The target was a DUF3572 domain-containing protein.

Target sequence: MKHKPGSVRSGKGARIDRDGAEALAVSALGFLAAEPERLDRFMALTGLAPDTLRLAAGEPGFLVAVLDHVVSDESLLLTFSANAGRPPEEALMARDLLAGPNAMGLREG

Starting antibody Fv, with heavy (HC) and light (LC) chains each numbered sequentially: VH: QVQLVQSGAEVKKPGASVKVSCKAFGYNFTDYDMHWVRQAPGQGLEWVGWIGREEGGTRYAQKFQGRVTMTRDTSISTAYMELSRLRSDDTAVYYCARSRIFGTSLIDSWGQGTMVTVSS VL: DIQMTQSPSSVSASVGDRVTIACQASQYISQYINWYQQRPGKAPQLLIYAADTLQSGVPSRFSGSGSGTDFTLTINSLQPEDFATYYCQQSYKLPWTFGGGTKLEIK

Modelled complex:
Amino acid sequence: MKHKPGSVRSGKGARIDRDGAEALAVSALGFLAAEPERLDRFMALTGLAPDTLRLAAGEPGFLVAVLDHVVSDESLLLTFSANAGRPPEEALMARDLLAGPNAMGLREG
Amino acid sequence: QVQLVQSGAEVKKPGASVKVSCKAFGYNFTDYDMHWVRQAPGQGLEWVGWIGREEGGTRYAQKFQGRVTMTRDTSISTAYMELSRLRSDDTAVYYCARSRIFGTSLIDSWGQGTMVTVSS
Amino acid sequence: DIQMTQSPSSVSASVGDRVTIACQASQYISQYINWYQQRPGKAPQLLIYAADTLQSGVPSRFSGSGSGTDFTLTINSLQPEDFATYYCQQSYKLPWTFGGGTKLEIK
């Protein structure tokens, strides 16, 4: 029987595709929305209002903003990751994958 | 290095219209909303409205509804605000301002302002 | 519409002083408040957002606090460049509304 080293190593250097990254970001949004104070903080920091949130949710970059918010606060990242049953590294990787290249076409690895 | 460059000062008579332009530099124009905020001489700031990217459309403060039209030309990265049926109390500096991220009220970059003077 | 009431309308202070500016919303707005600085003849600039978060490049002598309806902007150890007009702005409910401003003048 052959073990995939990536499955054990995936706990530390996890690999996700774009669909998986988007699913994790949607999960992160649900995590924020489950507690009004968390969602309120995210919206305040990003300048969203309750009446504009639904429109914003369909835009490119919204899911990046959700993950960016979660990964920028260590306590929030660890709580989300524990709730999701996922290593914290996955949220960081998902954020980077969805963010894409900057205006200079460079992305720090 | 976001920069918003507005058209020059305008002097108008009551009943006329004015169209102020705002050309954007240093970012991807189509990814961000544009707000318009005015300031009467010696007075505070007043939000006029915004124009959203793509399907965001426009949203105007109630007092300007029916007199203001916001448009944009993405081919030249320029936003416009047209205010019609001008009155003397429309005399103000008009600012364009970019929201920090899409569809939001968090304004992080402002144009230099355009003075519009309405006098008989 | 949500009315934002700033106080005081003006304040005289000296370099090195601590100044506190208050802003009160006519209804609950959680932490959806931003602060802007406007120097004479210039456009406003974002100073603080989400009640207490400093915009990039803003000196740490600026701080914000509050939640609900009562908010403050505090400037510690005033510098010459801080003499300007300050505005709060709610971002809770359209239309976005600003306080009347607080003009900070050198004593």
């Amino acid at each position: 029987m052959k073990h995939k080293p990536g499955s054990v190593r995936s706990g530390k250097g996890a690999r996700i595709d774009r669909d998986g990254a988007e699913a994790l970001a949607v999960s992160a949004l649900g995590f924020l929305a489950a507690e009004p104070e968390r969602l309120d903080r995210f919206m305040a920091l990003t300048g969203l209002a309750p009446d504009t949130l639904r429109l914003a949710a369909g835009e490119p970059g919204f899911l990046v903003a959700v993950l960016d918010h979660v990964v920028s606060d260590e306590s929030l990242l660890l709580t989300f990751s524990a709730n999701a049953g996922r290593p914290p590294e996955e949220a960081l990787m998902a954020r980077d994958l969805l963010a894409g290249p900057n205006a200079m076409g460079l992305r720090e690895g | 290095q976001v920069q918003l460059v507005q058209s020059g000062a305008e002097v108008k008579k009551p009943g006329a219209s004015v169209k102020v332009s705002c050309k954007a530099f240093g970012y991807n124009f189509t990814d961000y909303d544009m707000h318009w905020v005015r300031q009467a001489p010696g007075q505070g700031l007043e939000w006029v409205g915004w124009i959203g990217r793509e399907e965001g459309g426009t949203r105007y403060a109630q007092k300007f509804q029916g007199r203001v039209t916001m448009t944009r030309d993405t081919s030249i990265s320029t936003a416009y605000m047209e205010l019609s049926r001008l009155r003397s109390d429309d005399t103000a500096v008009y600012y364009c301002a970019r929201s920090r991220i899409f569809g939001t009220s968090l304004i992080d970059s402002w144009g230099q302002g355009t003075m519009v003077t309405v006098s008989s | 519409d949500i009315q934002m009431t700033q106080s005081p309308s003006s304040v005289s202070a000296s370099v090195g002083d601590r100044v506190t500016i208050a802003c009160q919303a006519s209804q609950y707005i959680s932490q959806y408040i931003n602060w802007y600085q406007q120097r004479p003849g210039k456009a406003p600039q974002l100073l603080i957002y989400a009640a207490d978060t400093l915009q990039s490049g803003v000196p740490s002598r600026f701080s914000g606090s509050g939640s609900g309806t009562d908010f403050t902007l505090t400037i510690n150890s005033l510098q010459p460049e801080d003499f300007a007009t300050y505005y709060c702005q709610q971002s809770y409910k359209l239309p976005w509304t600003f306080g009347g401003g607080t003009k900070l003048e050198i004593k």

All structures and binding effects here came from computation rather than experiment.

## Mutant 1: LC Y49W and A50R

With LC Y49W and A50R, the antibody was predicted to bind far worse than the starting design. LC Y49, in the framework, had rested against target L45, while LC A50 in CDR-L2 had touched target A44 and L45 and hydrogen-bonded through its backbone to target R41. No reliable complex emerged. Crowding was plausible, but neither swap could be blamed alone.

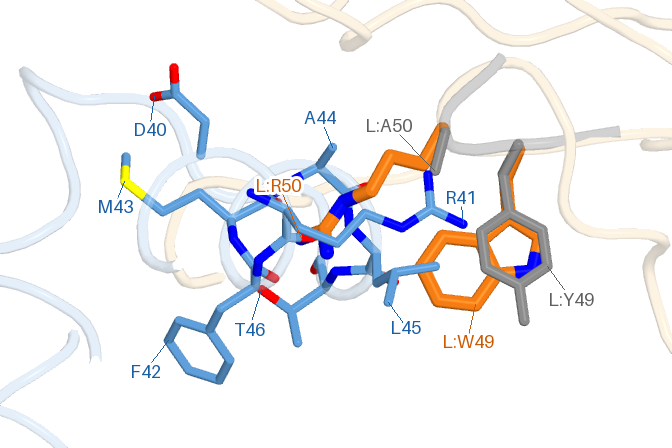
LC A50R and Y49W overlaid on the earlier pose near target D40 to T46, with old side chains gray, new ones orange and target residues blue. Here and below, any dashes link polar atoms that lie close in one sampled model; the text follows the consensus of the predictions, so the two can differ.

## Mutant 2: HC S105N

The CDR-H3 swap HC S105N made predicted binding far worse. The serine had shared a backbone hydrogen bond with target G47, and the mutant could not be placed with confidence. Asparagine can make the same backbone bond, so that contact did not explain the loss.

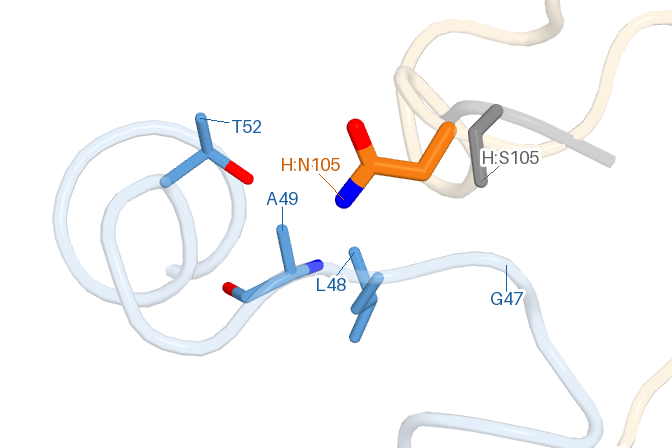
HC S105N beside target G47, L48, A49 and T52.

## Mutant 3: HC W50N and R53Y

Pairing HC W50N with R53Y in CDR-H2 gave a mutant predicted to bind far worse. HC W50 had only grazed target T52, but HC R53 had formed a salt bridge with target E59. Losing that charge or the tryptophan's bulk may have mattered, though the new arrangement was too uncertain to tell.

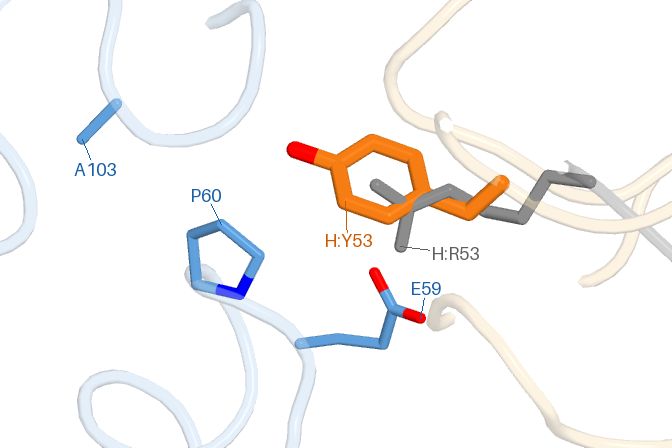
HC R53Y with target E59, P60 and A103.

## Mutant 4: LC S30T and Y92F

LC S30T in CDR-L1 and Y92F in CDR-L3 were together predicted to bind far worse. LC S30 had lightly touched target D40, as LC Y92 had target A49 and P50. These faint contacts did not explain why adding a methyl and removing a hydroxyl left no dependable pose.

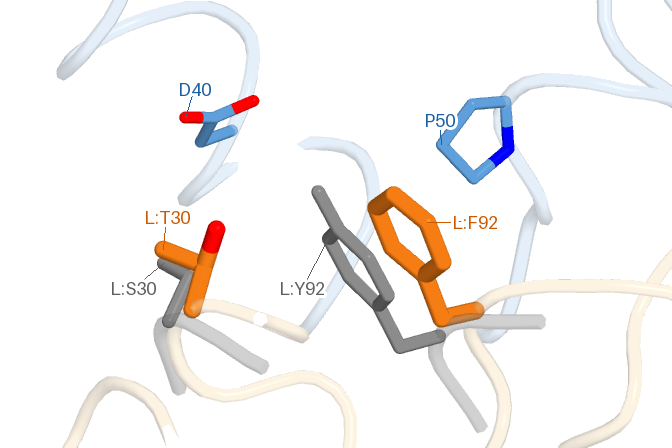
LC Y92F and S30T near target D40 and P50.

## Mutant 5: LC S30E and T53Y

Predicted binding was much worse with LC S30E and T53Y. LC T53 in CDR-L2 had hydrogen-bonded to target R41 and leaned on target L45. The mutant's placement was uncertain, but tyrosine may have been too large there, or the glutamate may have been repelled by target D40.

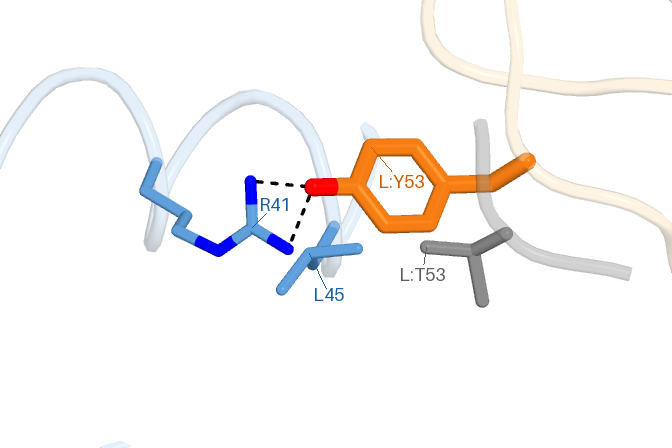
LC T53Y beside target R41 and L45.

## Mutant 6: LC A50Q and D52E

The mutant carrying LC A50Q and D52E was predicted to bind far worse. LC D52 had formed a salt bridge with target R41, close to where LC A50 met target A44 and L45. No trustworthy pose remained. Both swaps preserved charge while lengthening a side chain, suggesting that CDR-L2 had little room against this helix.

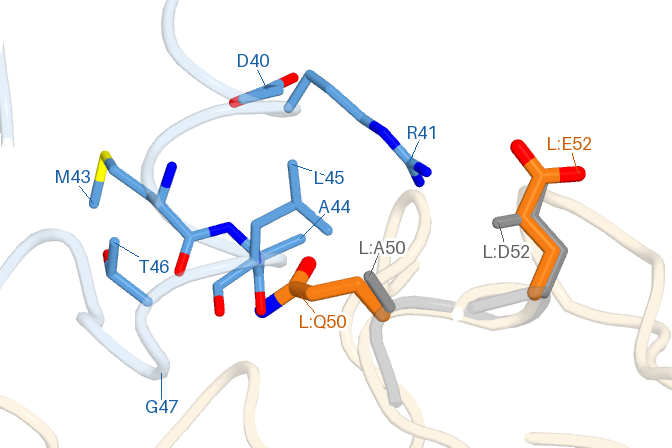
LC A50Q and D52E overlaid on the earlier pose, near target R41, A44 and L45.

## Mutant 7: HC F102E

HC F102E in CDR-H3 was predicted to bind worse. The phenylalanine had lain against target E59, whereas the glutamate merely brushed target G61 and G105. A new contact between HC W50 and target L55 apparently did not compensate. The position seemed to prefer a nonpolar side chain to an acid near another acid.

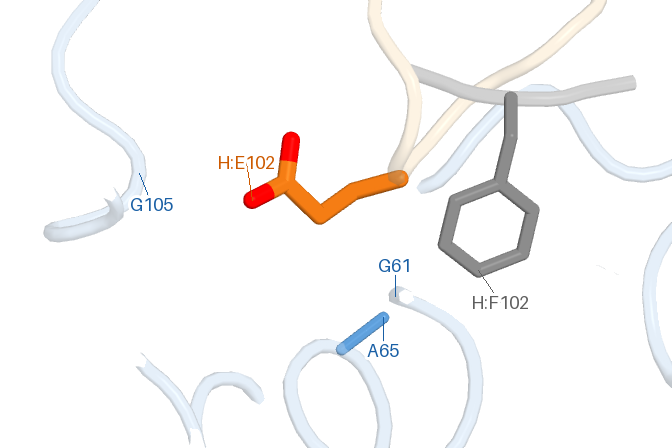
HC F102E near target G61, A65 and G105, with the old binder overlaid on the new pose.

## Mutant 8: LC A50D

On its own, LC A50D left predicted binding far worse. No convincing complex formed, and this time the loss belonged to one position. Alanine had fitted against nonpolar target A44 and L45, where a larger, charged side chain would probably have been costly to bury.

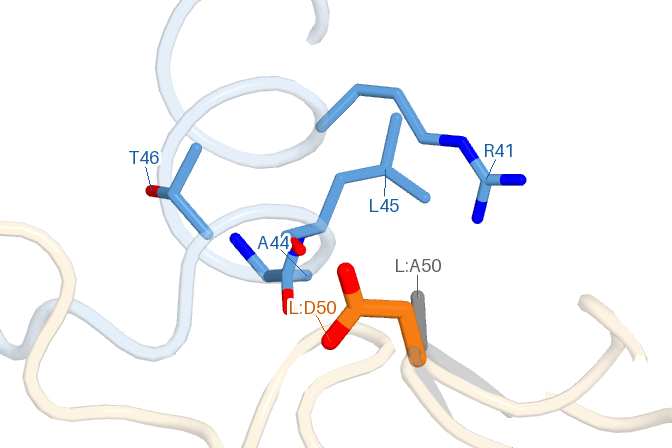
LC A50D overlaid on the earlier pose beside target R41, A44, L45 and T46.

## Mutant 9: LC Q31L

LC Q31L in CDR-L1 was predicted to bind better and became the best design so far. Leucine kept glutamine's packing against target R41 and A44 but gave up its hydrogen bond to that arginine, as did LC A50 and T53. HC I101 left target T46, while HC L106 gained target G47 and LC W96 gained target T52. Nonpolar packing may have mattered more here than the lost bonds.

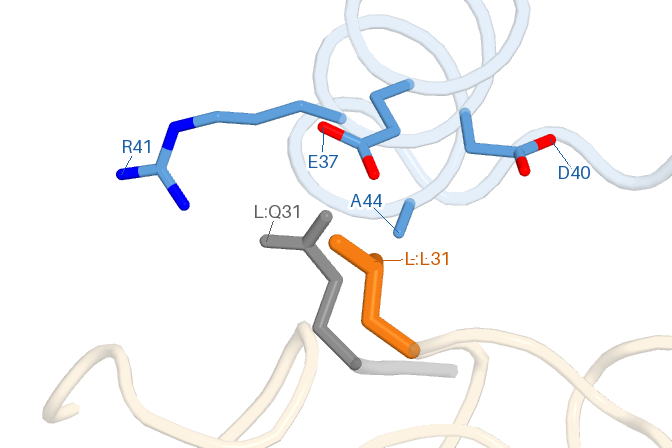
LC Q31L with target E37, D40, R41 and A44.

## Mutant 10: LC D52R

Adding LC D52R to that design worsened predicted binding. The salt bridge with target R41 gave way to two positive charges side by side. Their repulsion likely outweighed the new packing of HC F102 against target G61 and F62.

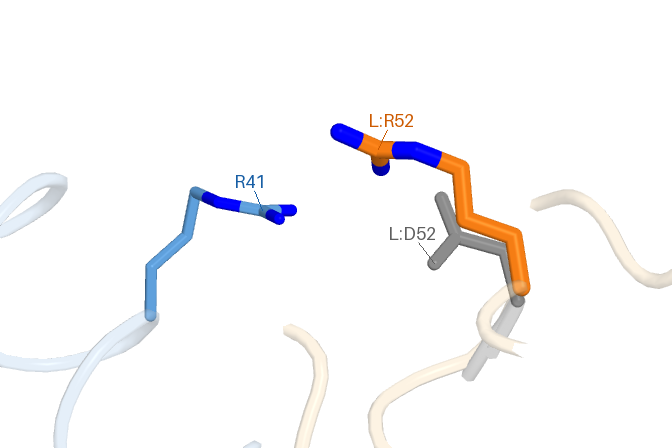
LC D52R next to target R41.

## Mutant 11: HC S105N and LC Q55E

Combined, HC S105N and LC Q55E were predicted to bind worse. The asparagine kept the backbone-to-backbone bond with target G47 and nestled against target G47 to A49, but lacked serine's additional bond to that glycine. LC W96 lost target A49 and T52, although HC F102 gained target G61. LC position 55, in CDR-L2, made no lasting contact in either form, and the swaps' effects could not be separated.

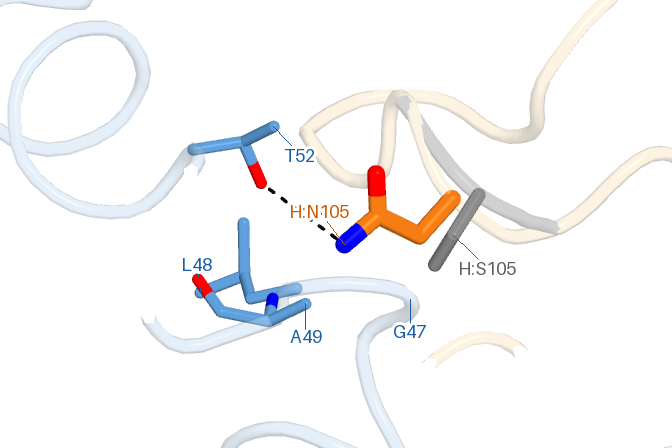
HC S105N alongside target G47, L48, A49 and T52.

## Mutant 12: HC F102L and LC L31I

HC F102L with LC L31I was predicted to bind better, and both swaps were carried forward. HC L102 settled against target L48, whereas the phenylalanine had touched target E59 and A65. LC I31 retained target R41 and A44 and added D40, and HC G103 gained a backbone bond with target T46. Either reshaped hydrophobic side chain might have improved the fit.

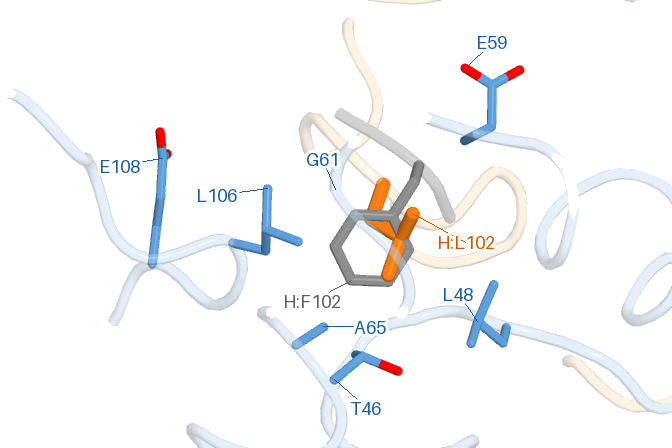
HC F102L with target residues including T46, L48, E59 and A65.

## Mutant 13: HC R53H and S105P

Far worse binding was predicted for HC R53H with S105P. Histidine only skimmed target E59, as the arginine had in the best design so far. Proline lost both of serine's bonds to target G47, HC T104 lost its own, and LC W96 left target A49. HC I101 and L102 found new contacts, but proline, lacking a backbone NH, probably disrupted the loop's pairing. Neither swap was tested alone.

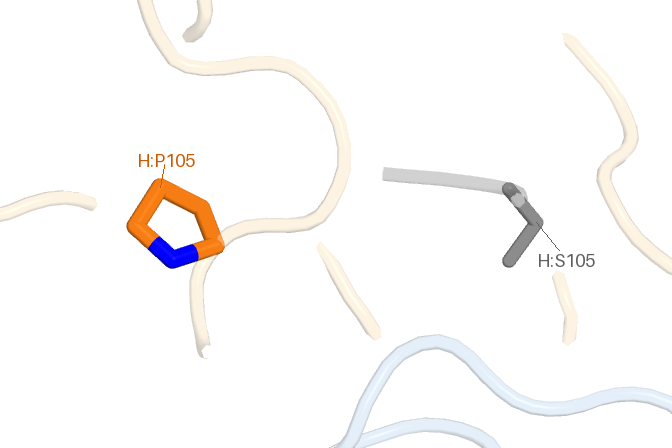
HC S105P, with the old binder overlaid on the new pose and no target residue near enough to draw.

## Mutant 14: HC T104H and LC Y92K

HC T104H and LC Y92K left predicted binding about the same and were not kept. The histidine preserved the backbone bond to target G47 and reached target T52, while lysine lay against target P50 as tyrosine had. New packing by HC I101 and L102 may have offset the lost bond between HC G103 and target T46.

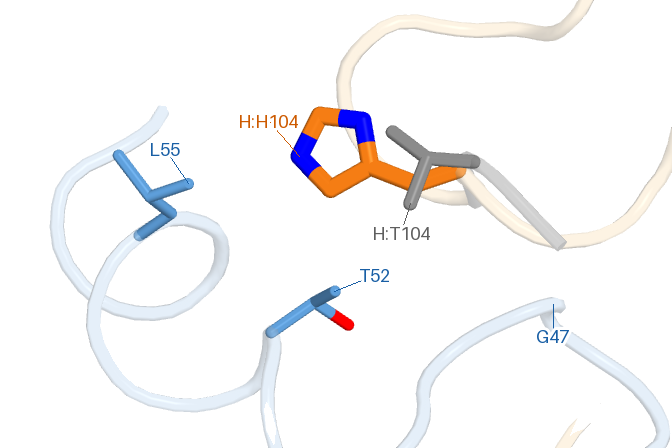
HC T104H near target G47, T52 and L55.

## Mutant 15: HC I101V

HC I101V was predicted to bind about equally well and was set aside. Neither side chain at this CDR-H3 position touched the target consistently, so trimming one carbon presumably cost little.

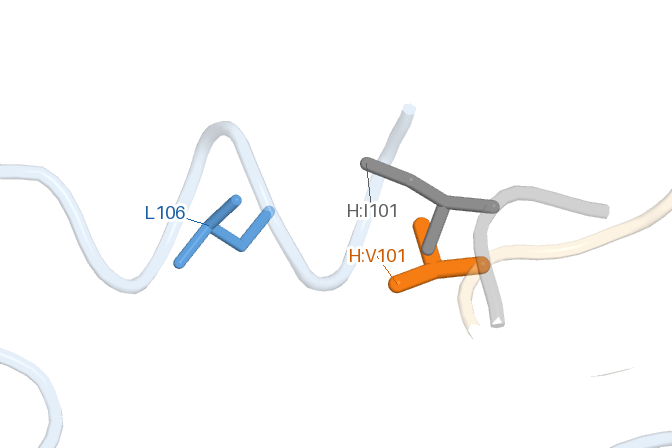
HC I101V with target L106.

## Mutant 16: HC Y32D and L102P

With HC Y32D and L102P, the antibody was predicted to bind worse. Both new residues met target R107, the aspartate forming a salt bridge from a previously unengaged CDR-H1 position. However, HC position 102 left target L48, and HC G103 and T104 lost their backbone pairing with target T46 and G47. Those losses, perhaps caused by proline, seemed to outweigh the gains.

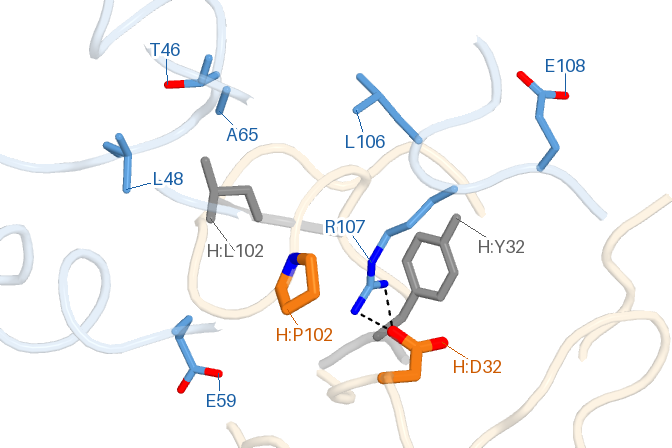
HC L102P and Y32D with target residues including T46, L48 and R107.

## Mutant 17: HC G52H and LC S91G

Better binding was predicted for HC G52H with LC S91G, making this the best design so far. Where glycine in CDR-H2 had made no stable contact, histidine pressed against target L55 and hydrogen-bonded to target E59. LC position 91 in CDR-L3 still only brushed the target loop around A49. LC L94 gained target T52, while HC G103 lost its bond to target T46. The histidine offered a plausible explanation, but neither swap was isolated.

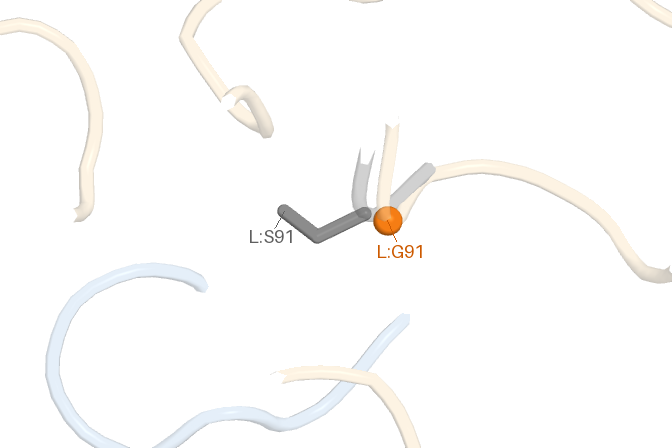
LC S91G, with no target residue close enough to show.

## Mutant 18: HC S105N

In this background, HC S105N left predicted binding essentially unchanged and was not adopted. Asparagine kept the backbone pairing with target G47 and replaced serine's additional bond with one to the backbone of target L48. Since the same swap had been very costly in the starting design, its effect appeared to depend on the surrounding interface.

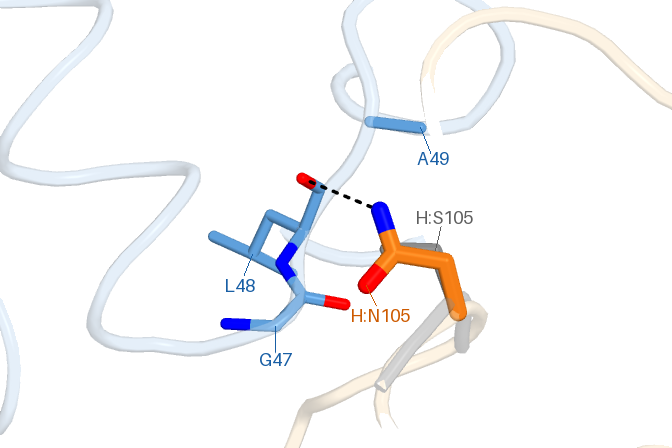
HC S105N beside target G47, L48 and A49.

## What the predictions favored

The best design overall was mutant 17, carrying HC G52H and F102L with LC Q31I and S91G. It was predicted to bind far better than the start, with a confidently modelled interface.

Final sequence: VH: QVQLVQSGAEVKKPGASVKVSCKAFGYNFTDYDMHWVRQAPGQGLEWVGWIHREEGGTRYAQKFQGRVTMTRDTSISTAYMELSRLRSDDTAVYYCARSRILGTSLIDSWGQGTMVTVSS VL: DIQMTQSPSSVSASVGDRVTIACQASQYISIYINWYQQRPGKAPQLLIYAADTLQSGVPSRFSGSGSGTDFTLTINSLQPEDFATYYCQQGYKLPWTFGGGTKLEIK

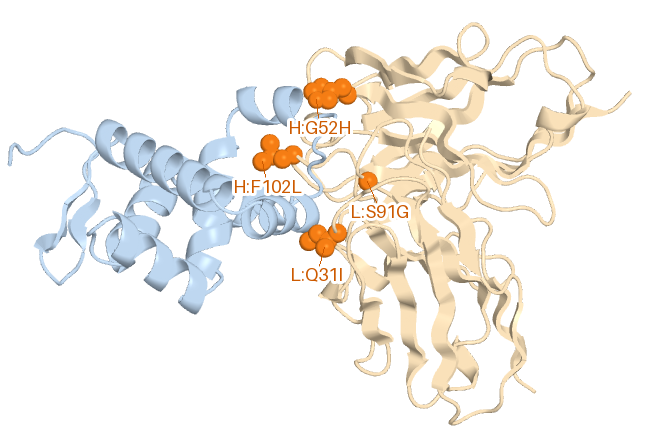
The final complex, with the target pale blue, the binder pale orange and side chains that differ from the start as orange spheres.

Against the target's D40 to L45 helical surface, the predictions favored a branched hydrophobic residue at LC 31, a small alanine at LC 50 and an aspartate at LC 52 facing target R41. LC Y32, Y49 and T53 completed that patch.

Along the target's G47 loop, they favored backbone pairing by HC 104 and 105, with serine the dependable choice at HC 105 and a nonpolar side chain at HC 102. Near target L55 and E59, the preferred design offered histidine at HC 52 and arginine at HC 53.

The predictions disfavored charge at LC 50, a positive residue at LC 52 and an acid at HC 102. On the evidence of paired swaps, they also argued against bulkier side chains in CDR-L2 and proline at HC 102 or 105.